The target was a glutaredoxin domain-containing protein from Catonella.

Target sequence: MITIYGSAMCPDCQNCKYNFDKYGVEYKFLDVHTNLQYLKEFLYHRDTNPVFDRLKKVYDICYPACIDEDGTVFTDWETYLRNKGLEPVYLA

Starting minibinder sequence: SKKWIYKQLKQLLKLLEKEDDPDAKLLAKLFNQGASEDEVLKAIKNSKMSESLKDFFIDFYKELKRS

In silico complex, binder last:
């Protein structure tokens, strides 16, 4: 089960959830704008994982942030799917 | 669209305001008054929020202005 930090209103988060639902990827979605604990957890990852470094240089919010079961953090959910042989589909 | 960013920024400020953060109250006031970007960024930088939270607010605000 993948843990996703983001916003329910963020288009990239919406596309991520749509694809994970479509392909049967088990996840839980944590909206950081609804719960201060979720925000604190998200910021911890954003502060400590180098995967966010390039994104922060261009003032990216870094949604969605995906945490795999083994603790691996990634933002590129498209590559995650492609590594499994699954092609991303985008909402209009 | 930038409408979701604006709404989410206001929701974030409300969340922090409930947690007794007086800097969040100031930022919400400036935002609602249509304060300039310079005023908003100065208020974030001068706040007592953690550096992590300051950086996040700056990035969020920049994303709002970019989109």
């Amino acid at each position: 089960m993948i843990t996703i930090y983001g916003s329910a209103m963020c288009p990239d988060c919406q596309n991520c959830k749509y694809n994970f639902d479509k392909y049967g990827v088990e996840y839980k979605f944590l909206d950081v704008h609804t719960n201060l604990q979720y925000l604190k957890e998200f910021l911890y990852h954003r502060d400590t994982n180098p995967v966010f470094d390039r994104l922060k240089k261009v003032y990216d919010i870094c949604y969605p942030a995906c945490i795999d079961e083994d603790g691996t953090v990634f933002t590129d959910w498209e590559t995650y799917l492609r590594n499994k042989g699954l092609e991303p589909v985008y909402l209009a | 669209s930038k409408k979701w960013i604006y709404k989410q920024l206001k929701q974030l400020l409300k969340l922090l305001e409930k947690e007794d953060d007086p800097d969040a109250k100031l930022l919400a006031k400036l935002f609602n008054q249509g304060a300039s970007e310079d005023e908003v960024l100065k208020a974030i930088k001068n706040s007592k929020m953690s550096e992590s939270l300051k950086d996040f607010f700056i990035d969020f605000y920049k994303e709002l202005k970019r989109s």

All structures and effects on binding described here were computed, not measured.

The first design combined two binder edits, glutamine 8 to lysine in helix 1 and lysine 62 to alanine in helix 4. Gln8 had hydrogen-bonded to target Ser7, lain against Met9 and His33, and made a backbone hydrogen bond to His33; Lys62 had touched target Tyr59. Predicted affinity fell relative to the parent, the best design so far. No reliable bound arrangement emerged, so contacts could not explain the loss, and neither edit could be singled out.

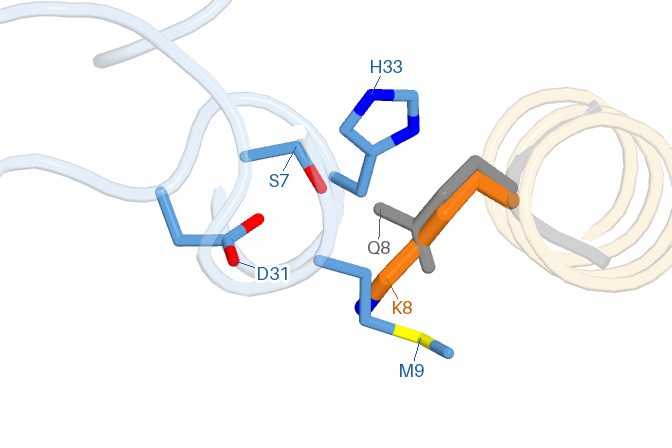
Glutamine 8 to lysine, with the old side chain gray, the new one orange, and target Ser7, Met9, Asp31 and His33 blue. Throughout, dashed lines are the polar contacts of just the one model drawn; only those that persist from model to model count as bonds in the text.

Glutamine 8 to valine, made alone, replaced the same partner of target Ser7, Met9 and His33. Predicted binding was essentially unchanged, and the parent stayed. Valine lost the Ser7 bond but kept the other interactions, while binder Ile5 reached target Ile61 and binder Gln11 reached Met9, perhaps compensating.

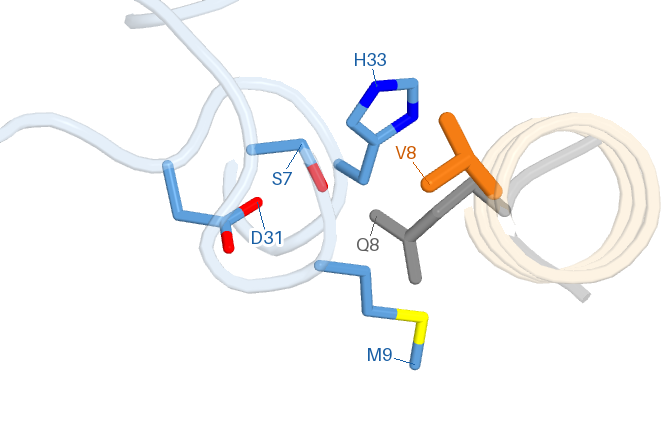
Glutamine 8 to valine, beside target Ser7, Met9, Asp31 and His33.

In helix 4, glutamate 63 to tyrosine altered a residue resting on target Ile61. Predicted affinity held about level, and the edit was dropped. The ring touched target Asp60 as well as Ile61, but this extra surface apparently offered little.

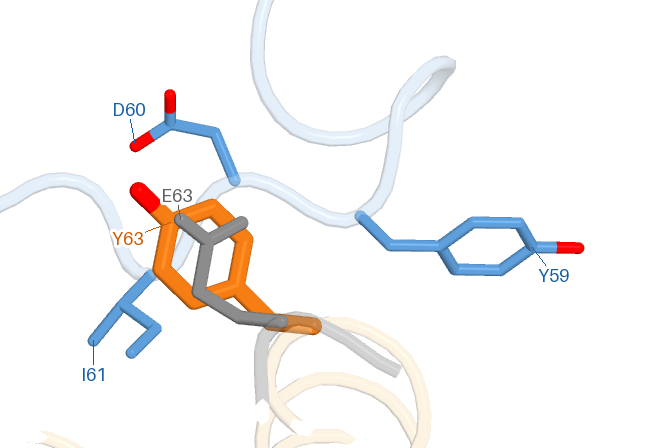
Glutamate 63 to tyrosine, with target Tyr59, Asp60 and Ile61.

Glutamate 19 to threonine shortened a helix 1 side chain that met target Leu36. With predicted binding much the same, the parent was retained. Threonine also met Leu36, suggesting that this contact needed neither glutamate's length nor its charge.

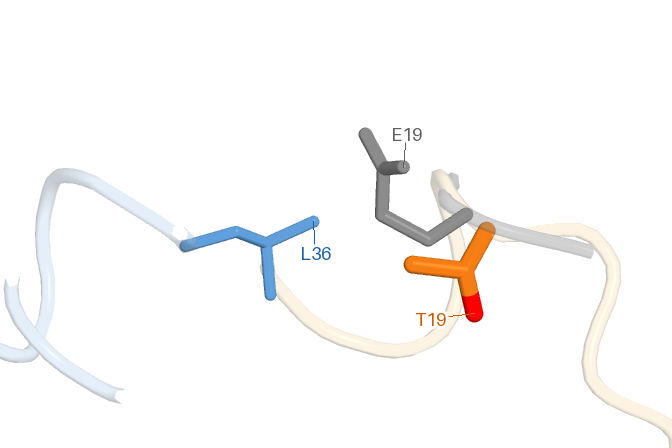
Glutamate 19 to threonine, next to target Leu36.

Tryptophan 4 to tyrosine changed the helix 1 ring that covered target Met9, Cys10 and Pro11. The edit was predicted to strengthen binding, and this design became the parent. Tyrosine covered the same residues. Its smaller, hydroxyl-bearing ring may have fitted more comfortably, although the contacts alone did not explain the gain.

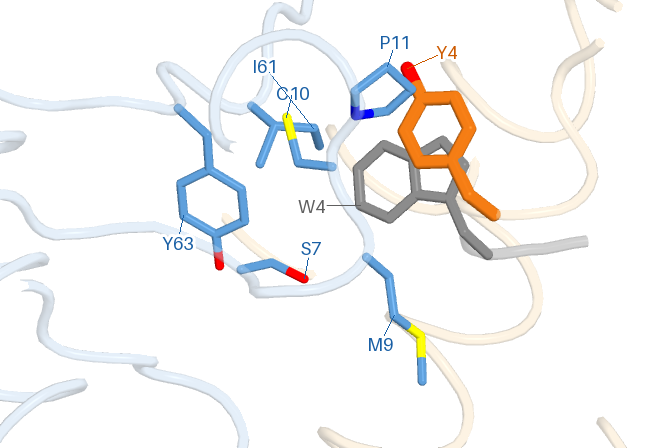
Tryptophan 4 to tyrosine, with target Ser7, Met9, Cys10, Pro11, Ile61 and Tyr63.

Serine 52 to phenylalanine replaced a helix 4 residue hydrogen-bonded to target Asp47. Predicted binding was reduced, so serine stayed. Phenylalanine lay against Asp47 without the bond, and a nonpolar ring was probably a poor substitute for a hydroxyl beside a carboxylate.

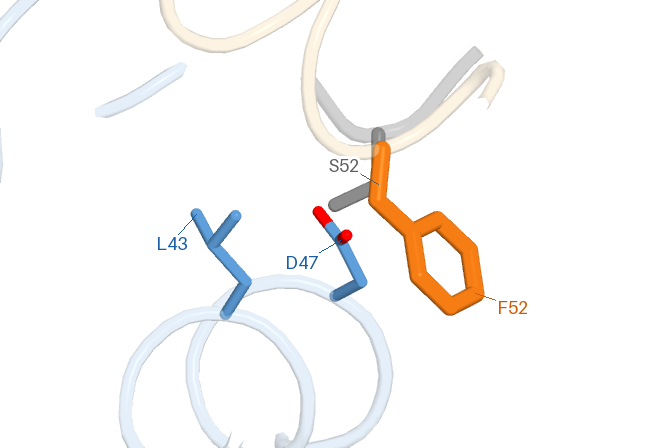
Serine 52 to phenylalanine, near target Leu43 and Asp47.

The next design changed that same partner of Asp47, serine 52, to tryptophan. Predicted affinity fell, and the edit was discarded. Tryptophan leaned on target Leu43 instead of bonding to Asp47, and binder Leu12 lost touch with target Leu39. Both aromatic replacements thus pointed to a preference for a small polar residue here.

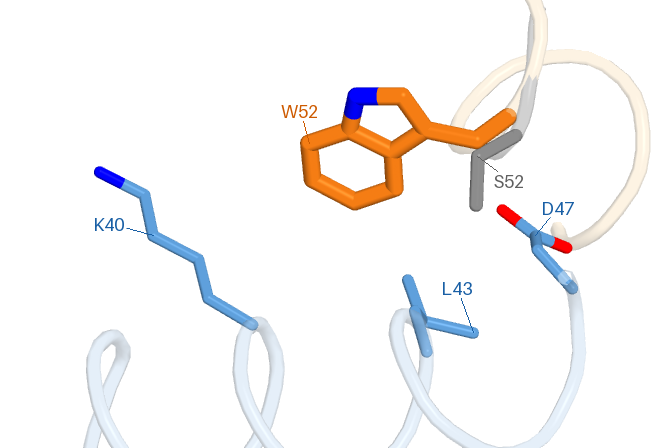
Serine 52 to tryptophan, near target Lys40, Leu43 and Asp47.

Alanine 24 to phenylalanine enlarged a helix 2 residue that had no consistent contact with the target. The effect on predicted binding was negligible, and the parent stood. The ring found no lasting target partner either, and binder Leu12 slipped from target Leu39 without evident cost.

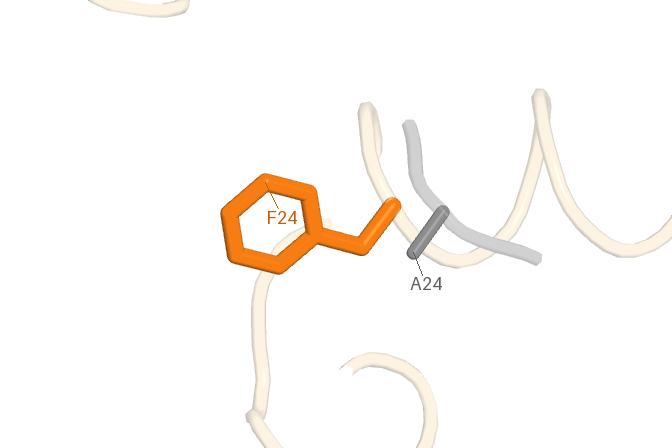
Alanine 24 to phenylalanine, with no target residue close enough to draw.

Glutamine 8 to methionine returned to the side chain that bonded to target Ser7 and nestled against Ser7, Met9 and His33. Predicted affinity rose, and the edit was carried forward with Tyr4. Methionine gave up the Ser7 hydrogen bond but kept those neighbors and the backbone bond to His33, and extended to target Cys10 and Tyr63. Binder Leu53 also engaged target Leu43. A long, flexible, nonpolar chain probably filled space that the shorter valine could not reach.

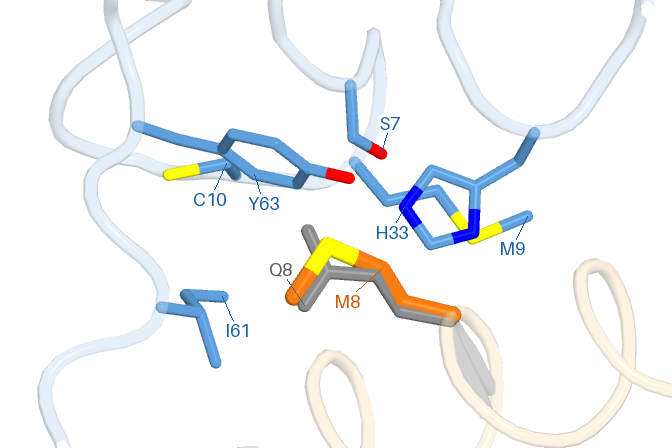
Glutamine 8 to methionine, among target Ser7, Met9, Cys10, His33, Ile61 and Tyr63.

Lysine 7 to glutamate reversed the charge of a helix 1 residue lying along target Met9. Predicted binding was about unchanged, and lysine was kept. Glutamate preserved the contact, which presumably depended on the carbon stem common to both side chains.

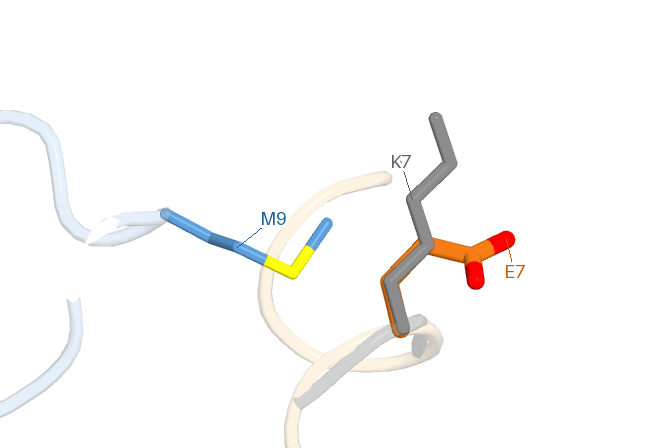
Lysine 7 to glutamate, alongside target Met9.

Alanine 28 to leucine added bulk at another helix 2 position without a regular target partner. Predicted affinity scarcely moved, and the edit was left behind. Leucine likewise stayed out of the interface, and a lost contact between binder Gln11 and target Met9 seemed to matter little.

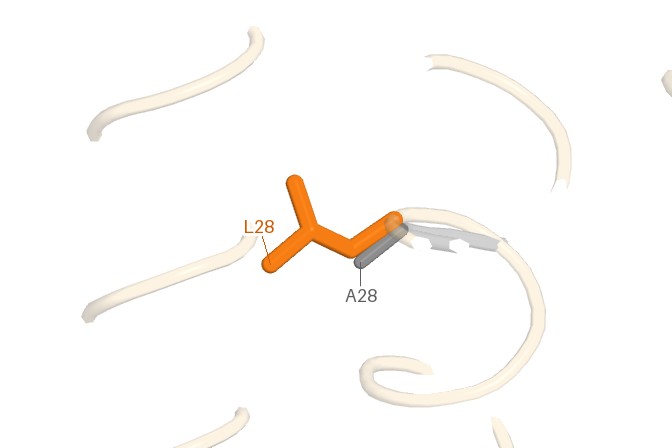
Alanine 28 to leucine, with no target residue near enough to show.

Lysine 7 to glutamate was then paired with phenylalanine 56 to tyrosine. Lys7 had touched target Met9, while Phe56, in helix 4, had sat among target Leu39, Phe42, Leu43, Arg46, Ile61 and Tyr63. The pair was predicted to diminish binding and was rejected. Glu7 still met Met9, and Tyr56 remained in the pocket and hydrogen-bonded to target Tyr63, but binder Leu53 parted from Leu43. Because Glu7 alone had been neutral, Tyr56 was the likely cause: its new bond may not have repaid the cost of burying a hydroxyl among largely nonpolar neighbors.

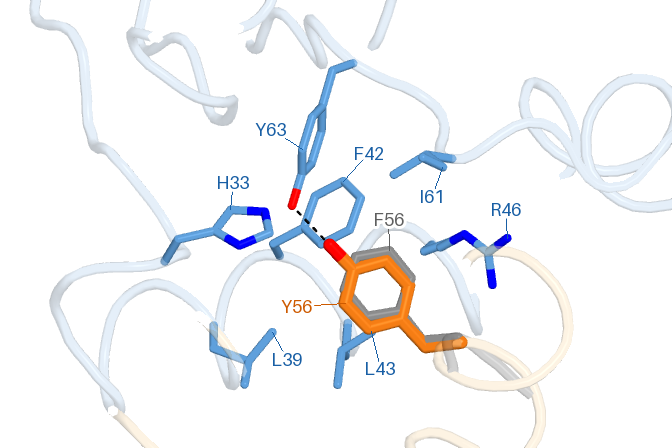
Phenylalanine 56 to tyrosine, amid target His33, Leu39, Phe42, Leu43, Arg46, Ile61 and Tyr63.

Two helix 1 edits came together, leucine 12 to isoleucine and leucine 15 to glutamine. Leu12 had contacted target Leu39, and Leu15 had rested on target His33, Thr34 and Asn35. Predicted affinity fell sharply, so both leucines stayed. Ile12 touched His33 and Leu39, while Gln15 touched Thr34 and target Leu36. Farther away, binder Met8 lost target Cys10, and binder Phe56 lost target Arg46 and Ile61. Altered branching, added polarity or both may have unsettled the seating of helices 1 and 4.

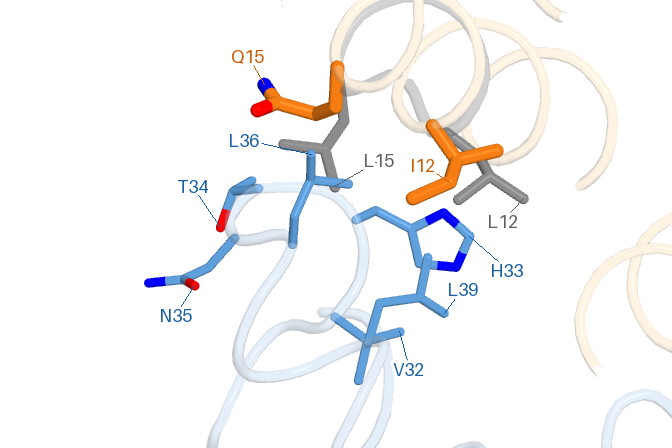
Leucine 12 to isoleucine and leucine 15 to glutamine, with target Val32, His33, Thr34, Asn35, Leu36 and Leu39.

Another design reversed two charges, lysine 14 to glutamate in helix 1 and glutamate 63 to lysine in helix 4. Lys14 had made no persistent target contact, and Glu63 had only grazed target Tyr59 and Ile61. Predicted binding improved, and both edits entered the parent. Glu14 remained off the interface, Lys63 settled against Ile61, and binder Leu53 drew back from target Leu43. A positive charge might have suited nearby target Asp60, but no salt bridge appeared, and neither edit was tested alone.

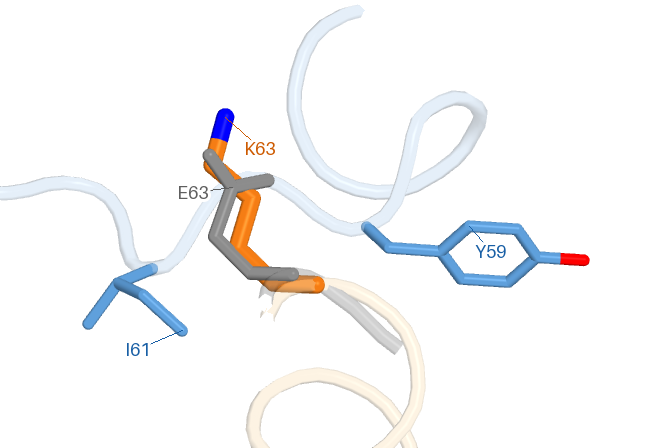
Glutamate 63 to lysine, beside target Tyr59 and Ile61.

Leucine 53 to tyrosine and phenylalanine 56 to histidine were combined in helix 4. Leu53 had just brushed target Leu39 and Leu43, whereas Phe56 had pressed against target Leu39, Phe42, Leu43, Arg46 and Ile61. These edits were predicted to weaken binding greatly and were not kept. Tyr53 made fuller contact with Leu39 and Leu43; His56 hydrogen-bonded to target Tyr63 but lost Leu39 and Arg46. Binder Ser52 also reached Leu43, and binder Phe60 reached Tyr63. As with Tyr56, a more polar ring may have suited the pocket poorly, though the bulk of Tyr53 could also have contributed.

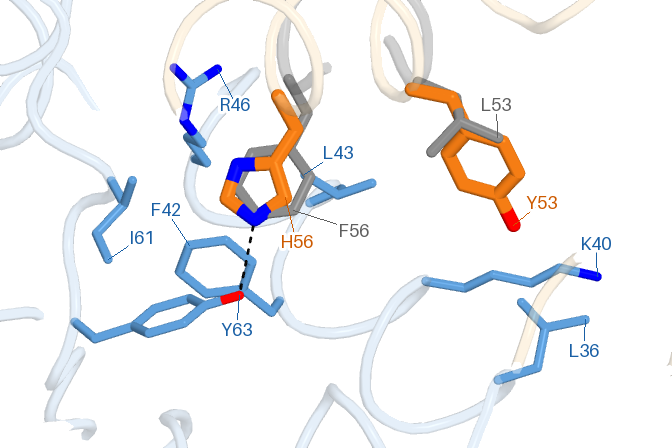
Leucine 53 to tyrosine and phenylalanine 56 to histidine, with target Leu36, Lys40, Phe42, Leu43, Arg46, Ile61 and Tyr63.

Phenylalanine 57 to leucine trimmed a helix 4 residue with no stable contact to the target. The edit was predicted to boost binding and was adopted. Leucine made no such contact either, but binder Leu53 regained target Leu43 and binder Lys63 reached target Tyr59, while binder Gln11 left target Met9. The benefit was probably indirect, with repacking inside the binder letting helix 4 sit better.

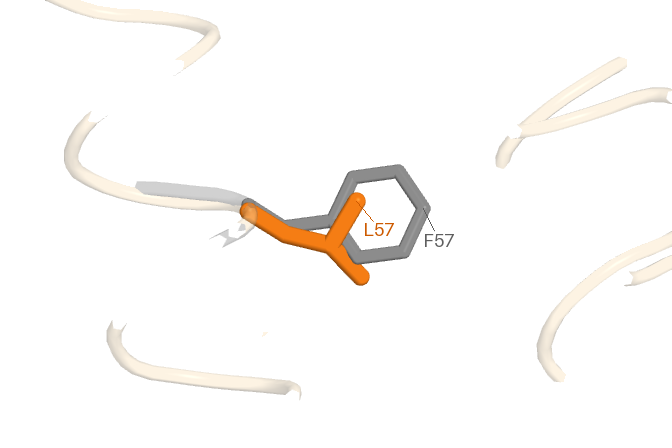
Phenylalanine 57 to leucine, with no target residue within drawing range.

This design was the best overall, with predicted binding far above that of the start. It carried tryptophan 4 to tyrosine, glutamine 8 to methionine, lysine 14 to glutamate, phenylalanine 57 to leucine and glutamate 63 to lysine, and its interface was modelled with confidence.

Final sequence: SKKYIYKMLKQLLELLEKEDDPDAKLLAKLFNQGASEDEVLKAIKNSKMSESLKDFLIDFYKKLKRS

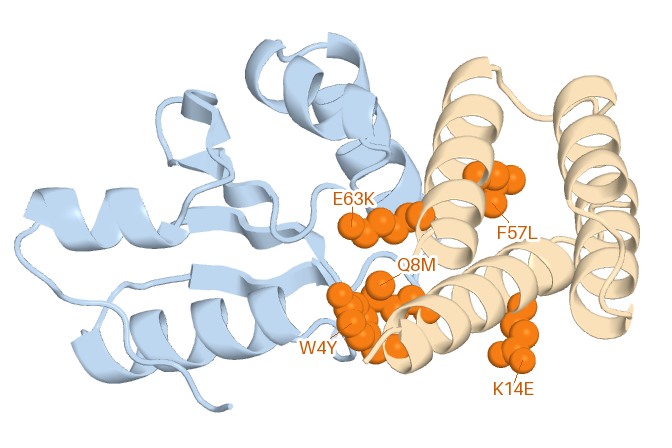
The whole final complex, with the target pale blue, the binder pale orange, and side chains that differ from the start as orange spheres.

The predictions favored a largely nonpolar interface carried by binder helices 1 and 4. In helix 1, they preferred tyrosine over tryptophan at position 4, against target Cys10 and Pro11, and a long nonpolar methionine at position 8, reaching Cys10 and Tyr63. Leu12 and Leu15 were best left together, against target Leu39 and the stretch from His33 to Leu36. In helix 4, they favored phenylalanine at 56, in the pocket around target Phe42, Leu43 and Ile61, a small hydrogen-bonding serine at 52 facing target Asp47, and leucine at 57 away from the contact surface. Lys63 was favored in combination with Glu14. Binder Asp59, salt-bridged to target Arg46, and binder Phe60, against target His33 and Ile61, also belonged to the interface but were never varied.

The predictions argued against large aromatics at binder position 52 and more polar rings at 56, and, less certainly because the edits were paired, against lysine at 8 and glutamine at 15. Extra bulk at 24 or 28 brought no predicted gain.